The starting design is a helical minibinder of 94 residues, modelled against a YCII-related domain-containing protein.

Starting binder: NKEKLEEKILIVGIIMLFWLYVRAINNGNFKKAEKVYKKLQEGIKELKKKNKKMAEKLAGFLKQLFKLYKIRKRTGSTKVNKDANEILLKILLA

Target: MYLVVGEQQMPAGTPEARRAQYAHMAEVVRQSPGFVRGWWGSDEADQEIGHALVVLDSREHALEFAATVARYVPDLRLRVVAVDVTASAP

Modelled complex:
Amino acid sequence: MYLVVGEQQMPAGTPEARRAQYAHMAEVVRQSPGFVRGWWGSDEADQEIGHALVVLDSREHALEFAATVARYVPDLRLRVVAVDVTASAP
Amino acid sequence: NKEKLEEKILIVGIIMLFWLYVRAINNGNFKKAEKVYKKLQEGIKELKKKNKKMAEKLAGFLKQLFKLYKIRKRTGSTKVNKDANEILLKILLA
């Protein structure tokens, strides 16, 4: 499994506007080949920093997704992480 | 399909540019606003090749915001900020 981590400039706005944008991003991103799950939220210390964490099922799907998003989404910083270990609550 | 997904991601990118444009107008950062406006025009032109109806809808919103940009630049008045925010919300909910 692979994790794509995004950090982007989120303009200051109402919680309603942020939620609407995150929901739109989530609806689009969940359609990506190999999508497993994702999280979209704001940095606790600075709400103008948006964070996205997306799990994809393969390296190929993760690299293709990251390249597509980087091409079309402005002011986005991306990292692609090969997941070596996972853990979950009992 | 891949082409349909790319269209949707392009729309996400254009909507982020609208958010940056409104922020630039409301902050009186006219150099940033002009830079973002050019990027919006380019993105909408690309979208027109993929989804003409959505591109025309977004172009209409851009025209409305450009009118507010001109008022903000000419007068310095912050009275346009509420109107710009309302247009942005309509874009986000479209």
């Amino acid at each position: 499994m692979y994790l794509v981590v995004g950090e982007q400039q989120m303009p200051a706005g109402t919680p309603e506007a942020r939620r609407a944008q995150y929901a739109h991003m989530a609806e689009v991103v969940r359609q990506s080949p190999g999508f497993v799950r994702g999280w979209w939220g704001s940095d606790e210390a600075d709400q103008e920093i948006g964070h996205a964490l997306v799990v994809l099922d393969s390296r190929e799907h993760a690299l293709e997704f990251a390249a597509t998003v980087a091409r079309y989404v402005p002011d986005l910083r991306l990292r692609v992480v090969a997941v070596d270990v996972t853990a979950s609550a009992p | 399909n891949k082409e349909k997904l790319e269209e949707k991601i392009l729309i996400v990118g254009i909507i982020m540019l609208f958010w940056l444009y409104v922020r630039a107008i409301n902050n009186g950062n006219f150099k940033k606003a002009e830079k973002v406006y050019k990027k919006l025009q380019e993105g909408i032109k690309e979208l027109k090749k993929k989804n003409k109806k959505m591109a025309e809808k977004l172009a209409g919103f851009l025209k409305q915001l450009f009118k507010l940009y001109k008022i903000r630049k000419r007068t310095g008045s912050t009275k346009v900020n509420k109107d710009a925010n309302e247009i942005l919300l309509k874009i986000l909910l479209a």

The binder's helix 1 supplies most of the interface. Its early turns lie against the target's helical residues V28, Q31, T68, V69 and Y72, and its later turns reach the target's loops at M10, P11 and P74. Helix 4 adds a smaller patch against target E16, A17 and Q21.

All structures and binding effects here are computed, so they are presumably sensible estimates, but none has been measured. Each mutant carries one change to the reference, the best design up to that point, and is compared with it. Residues are the binder's unless marked as the target's.

What does L92V, in helix 4, do to binding?

Prediction: The mutant is predicted to bind better and becomes the reference. Leucine rests against target A17 and Q21, whereas valine meets target A20 and Q21. L89 picks up target A17, and V12 gains target M25. The shorter side chain may let helix 4 settle more comfortably against the target's small alanines.

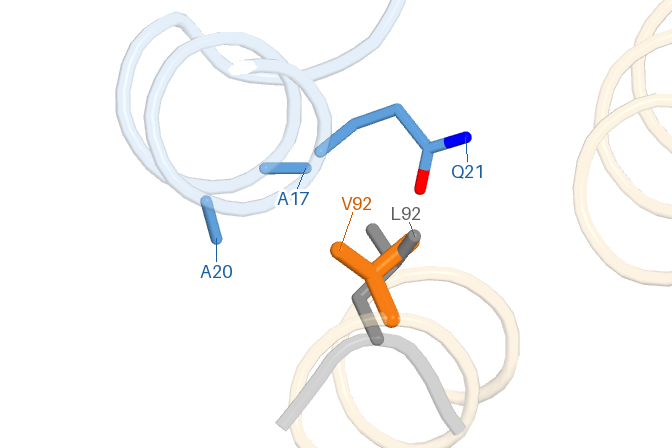
L92V beside target A17, A20 and Q21, with the old side chain in gray, the new one in orange and target residues in blue. Only one of the repeated predictions is pictured each time, with dashes for its possible hydrogen bonds; some don't hold up in repeat predictions, and the text doesn't count them.

How does G13F, in helix 1, fare?

Prediction: Predicted binding is much weaker. Glycine only grazes target Y72, V73 and P74, and with phenylalanine the binder cannot be placed reliably. The helix probably passes too close to the target here to admit a ring.

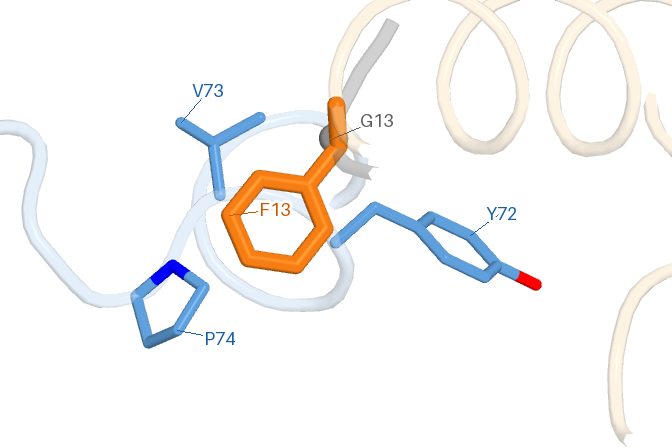
G13F with target Y72, V73 and P74.

What follows from L10V, a shorter side chain in helix 1?

Prediction: This change is expected to reduce affinity sharply. Valine still touches target Y72, as leucine does. Farther along, M16 gains target Q8, but L20 loses target P11 and R23 loses its salt bridge to target E48. Shortening this side chain may shift how the whole helix sits.

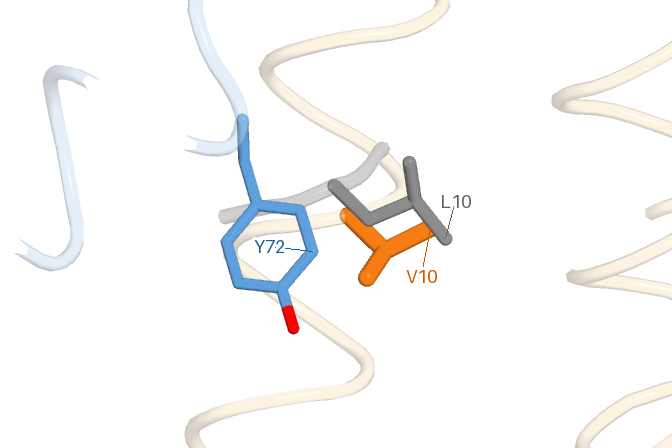
L10V beside target Y72.

What happens when V12N puts an amide in helix 1?

Prediction: The mutant is predicted to bind far worse. Valine lies against target M25 and V28. Asparagine instead touches target H24 and hydrogen-bonds to target Q21, while L20 loses target P11. The new bond seems a poor exchange for nonpolar packing.

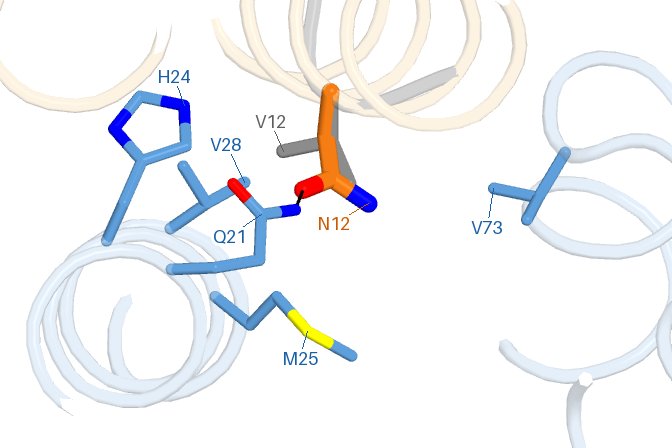
V12N among target Q21, H24, M25, V28 and V73.

How does L68F, in helix 3, compare with the reference?

Prediction: Predicted binding is about the same, and the change is not kept. Neither side chain makes lasting contact with the target, which likely explains the indifference.

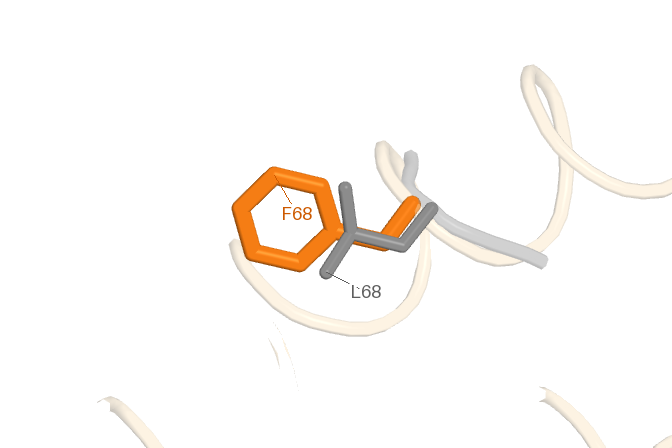
L68F, with no target residue near enough to be drawn.

What is the effect of G13I in helix 1?

Prediction: It is predicted to diminish binding greatly. Glycine's light touch on target Y72, V73 and P74 gives way to a complex with no dependable arrangement. Both a branched chain and a ring fare badly here, suggesting a lack of room.

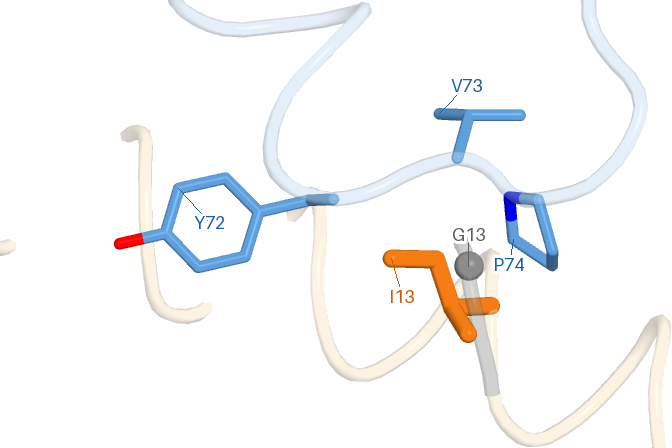
G13I with target Y72, V73 and P74.

What does E6F, early in helix 1, do?

Prediction: A large drop in affinity is expected. Glutamate lies against target Y72, but the phenylalanine mutant has no trustworthy placement, so its contacts cannot explain the loss. A flexible, polar side chain may suit this spot better than a rigid, nonpolar ring.

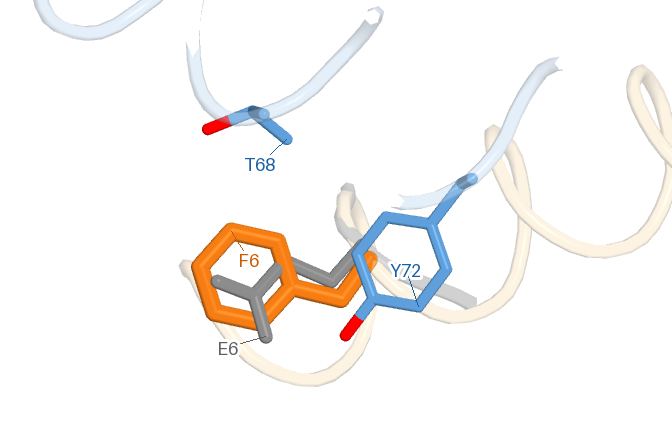
E6F near target T68 and Y72.

How does binding respond to I9F in helix 1?

Prediction: Predicted binding is stronger, and I9F joins L92V in the reference. Phenylalanine keeps isoleucine's contacts with target T68, V69 and Y72 and adds target V28, V29 and F65. The ring appears to fill a hydrophobic groove between target helices, outweighing the loss of target M25 by both V12 and M16.

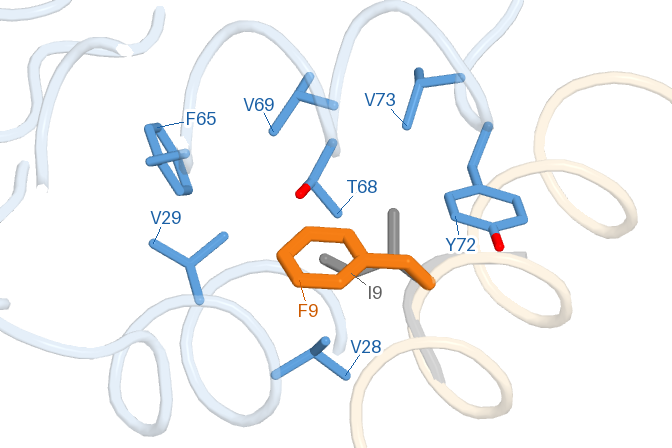
I9F among target V28, V29, F65, T68, V69 and Y72.

What happens when V12R brings a charge to helix 1?

Prediction: The mutant is predicted to bind worse. Valine now contacts just target V28, and arginine adds target H24 and M25. However, W19 loses target G13 and L89 loses target E16. Fitting a long, charged side chain against this largely nonpolar patch may disturb the interface elsewhere.

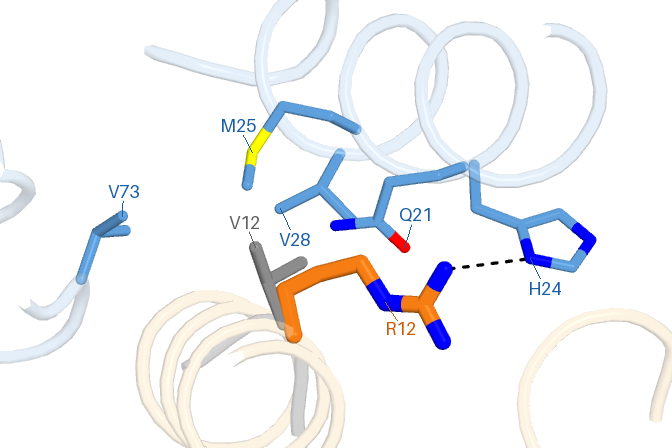
V12R with target Q21, H24, M25, V28 and V73.

How does K8Y, in helix 1, turn out?

Prediction: The change is expected to reduce affinity substantially. Lysine lies along target V28 and hydrogen-bonds to target Q31. Tyrosine touches both but lacks the bond, which suggests that lysine's pairing of a flexible stem with a polar tip matters.

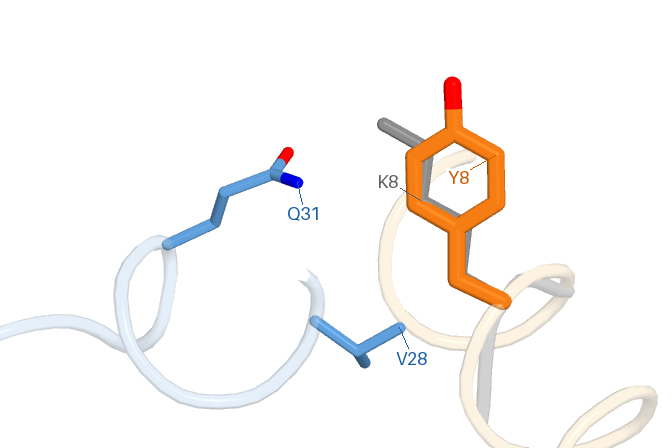
K8Y beside target V28 and Q31.

What comes of L5T, near the start of helix 1?

Prediction: Predicted binding is far weaker. Leucine leans on target Q31 and S32, while threonine holds no stable contact, and W19 also loses target G13. Threonine is probably too short to secure this end of the helix.

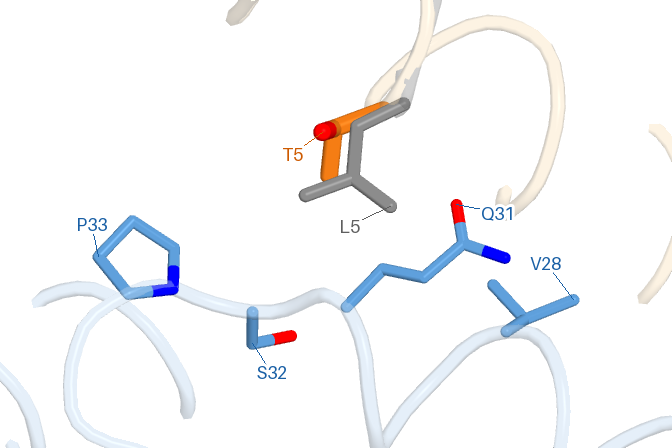
L5T with target V28, Q31, S32 and P33.

What about L20S, farther along helix 1?

Prediction: Affinity is expected to stay roughly level, and leucine is retained. In this reference it only brushes target P11, P74 and D75, and serine brushes target D75 alone. There seems to be little packing to lose.

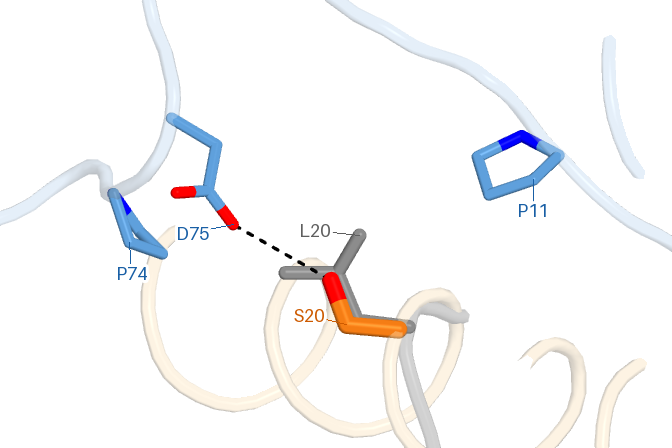
L20S near target P11, P74 and D75.

What does L93W, at the end of helix 4, do?

Prediction: It is predicted to diminish binding. Leucine hardly reaches target A20, whereas tryptophan rests against it. The added contact brings no overall benefit, and the contacts alone do not explain the decline.

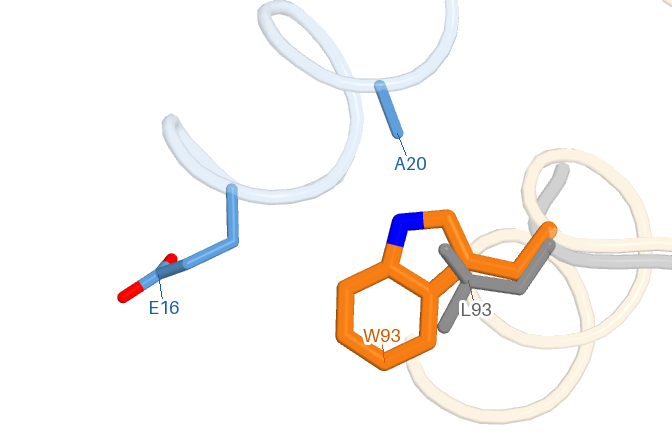
L93W beside target E16 and A20.

How does F9H, exchanging one ring for another in helix 1, fare?

Prediction: This mutant is predicted to bind much worse. Histidine keeps target V28, T68 and Y72 but loses target V29, F65 and V69. Its smaller, more polar ring is presumably a poor match for the hydrophobic lining of the groove.

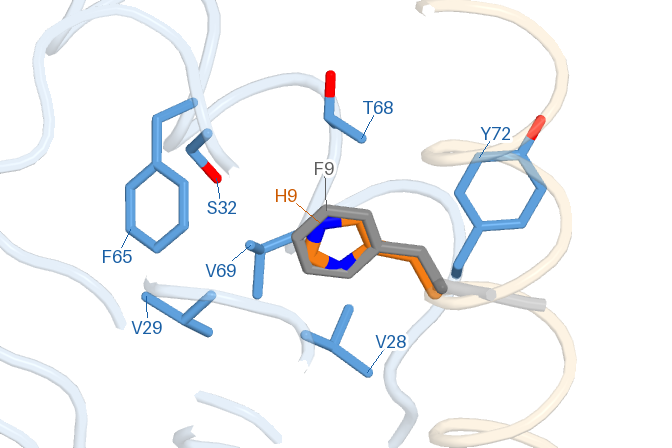
F9H among target V28, V29, F65, T68, V69 and Y72.

What is the effect of V92Y in helix 4?

Prediction: Affinity is expected to fall steeply. Tyrosine keeps valine's contacts with target A20 and Q21 and adds a hydrogen bond to the latter, but L89 loses target E16. Since valine also outranks leucine, bulk here may keep helix 4 from seating well.

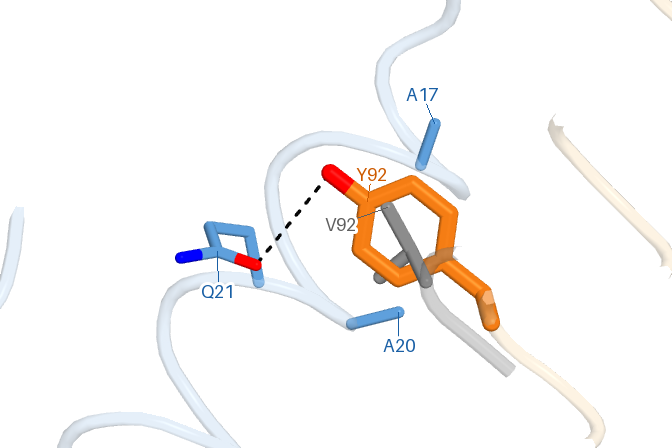
V92Y with target A17, A20 and Q21.

What happens when M16G removes a side chain from helix 1?

Prediction: Predicted binding is weaker. Methionine spans target Q8, M10, Q21 and P74, while glycine only skims target Q21. The change probably leaves a gap, and glycine may also make the helix less stable.

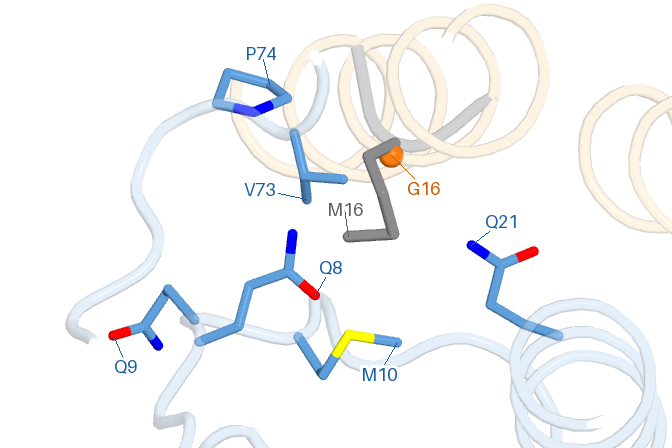
M16G among target Q8, M10, Q21 and P74.

How does L17Y, in helix 1, compare?

Prediction: The mutant is predicted to bind about as well as the reference, which stays as it is. Both side chains meet target P74, so that proline seems to accept either partner. Elsewhere, E6 trades its contact with target Y72 for a salt bridge to target R71.

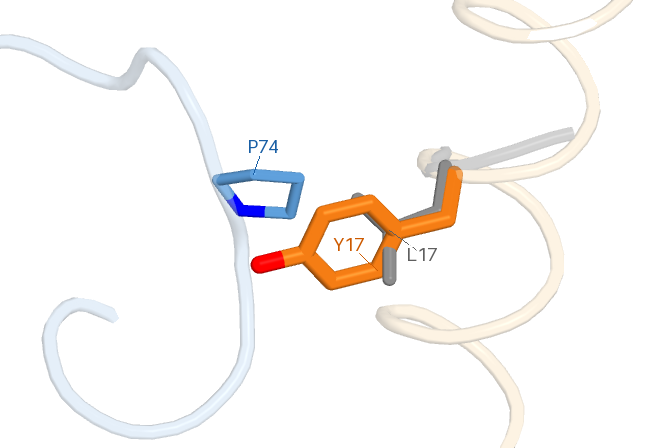
L17Y beside target P74.

What does V12I, in helix 1, do to binding?

Prediction: Predicted binding is essentially unchanged, and valine stays. Isoleucine keeps target V28 and adds target M25. Unlike asparagine and arginine, it preserves valine's branched, nonpolar character, which may be why it is tolerated.

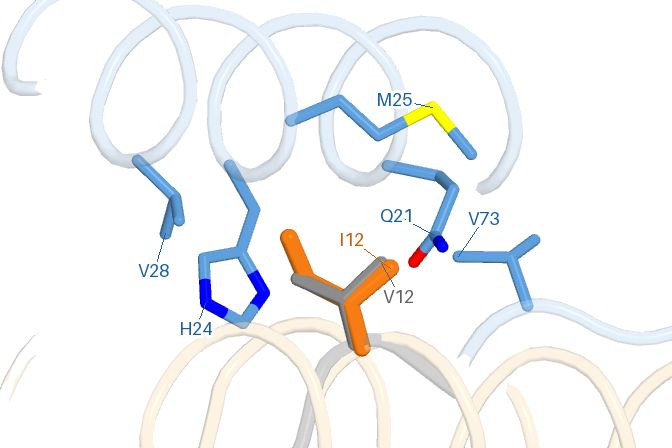
V12I with target Q21, H24, M25, V28 and V73.

What follows from W19M in helix 1?

Prediction: The change is expected to enhance affinity and is carried forward. Methionine keeps tryptophan's contacts with target M10, P11 and Q21, gives up target G13, A17 and R18, and adds target A12. Meanwhile V12 gains target H24, I15 gains target Q21, and M16 exchanges target Q21 for target V73. A slimmer, flexible side chain may fit the target's loop better and let its neighbors settle.

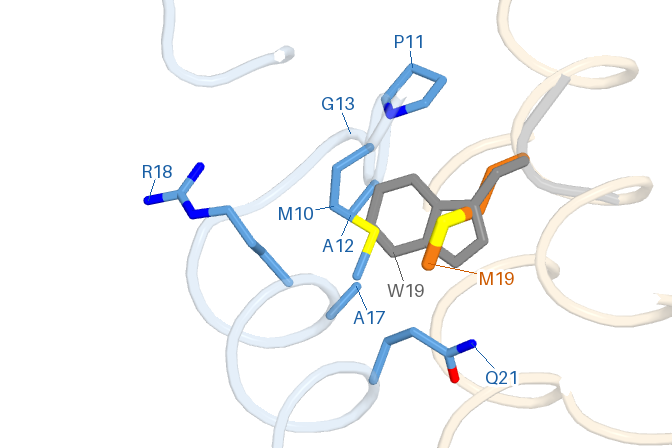
W19M among target M10, P11, A12, G13, A17, R18 and Q21.

The best design overall combines L92V, I9F and W19M. It is predicted to bind far better than the start, and its interface is modelled with confidence.

Final binder: NKEKLEEKFLIVGIIMLFMLYVRAINNGNFKKAEKVYKKLQEGIKELKKKNKKMAEKLAGFLKQLFKLYKIRKRTGSTKVNKDANEILLKIVLA

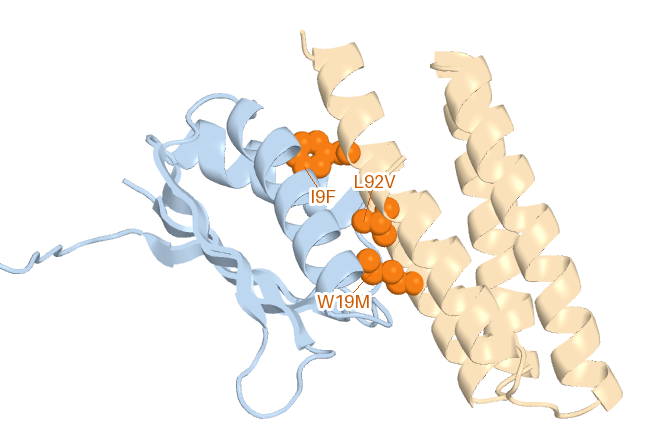
The final complex, with the target in pale blue, the binder in pale orange and the side chains that differ from the start as orange spheres.

Against this target, the predictions favor a closely fitted, mostly nonpolar face on helix 1. Position 9 does best with phenylalanine, which reaches the groove lined by target V28, V29, F65 and V69. Position 12 suits valine or isoleucine against target V28, and position 13 favors glycine over bulky residues. Leucines at 5 and 10 outperform the shorter replacements tried, meeting target Q31 and S32 and target Y72 respectively. Methionines at 16 and 19 suit the target's loops around P74 and P11. Among polar residues, the predictions favor keeping E6 beside target Y72 and K8 bonded to target Q31. On helix 4, they favor a compact valine at 92 against target A20 and Q21.

Positions 17, 20 and 68 tolerate the changes tried. The predictions argue against polar or charged residues at 9 and 12, against removing the side chain at 16, and against aromatic rings at 6, 8, 13, 92 and 93. An added contact or hydrogen bond does not by itself improve predicted binding, which seems to depend more on matching each side chain's size and polarity to its site.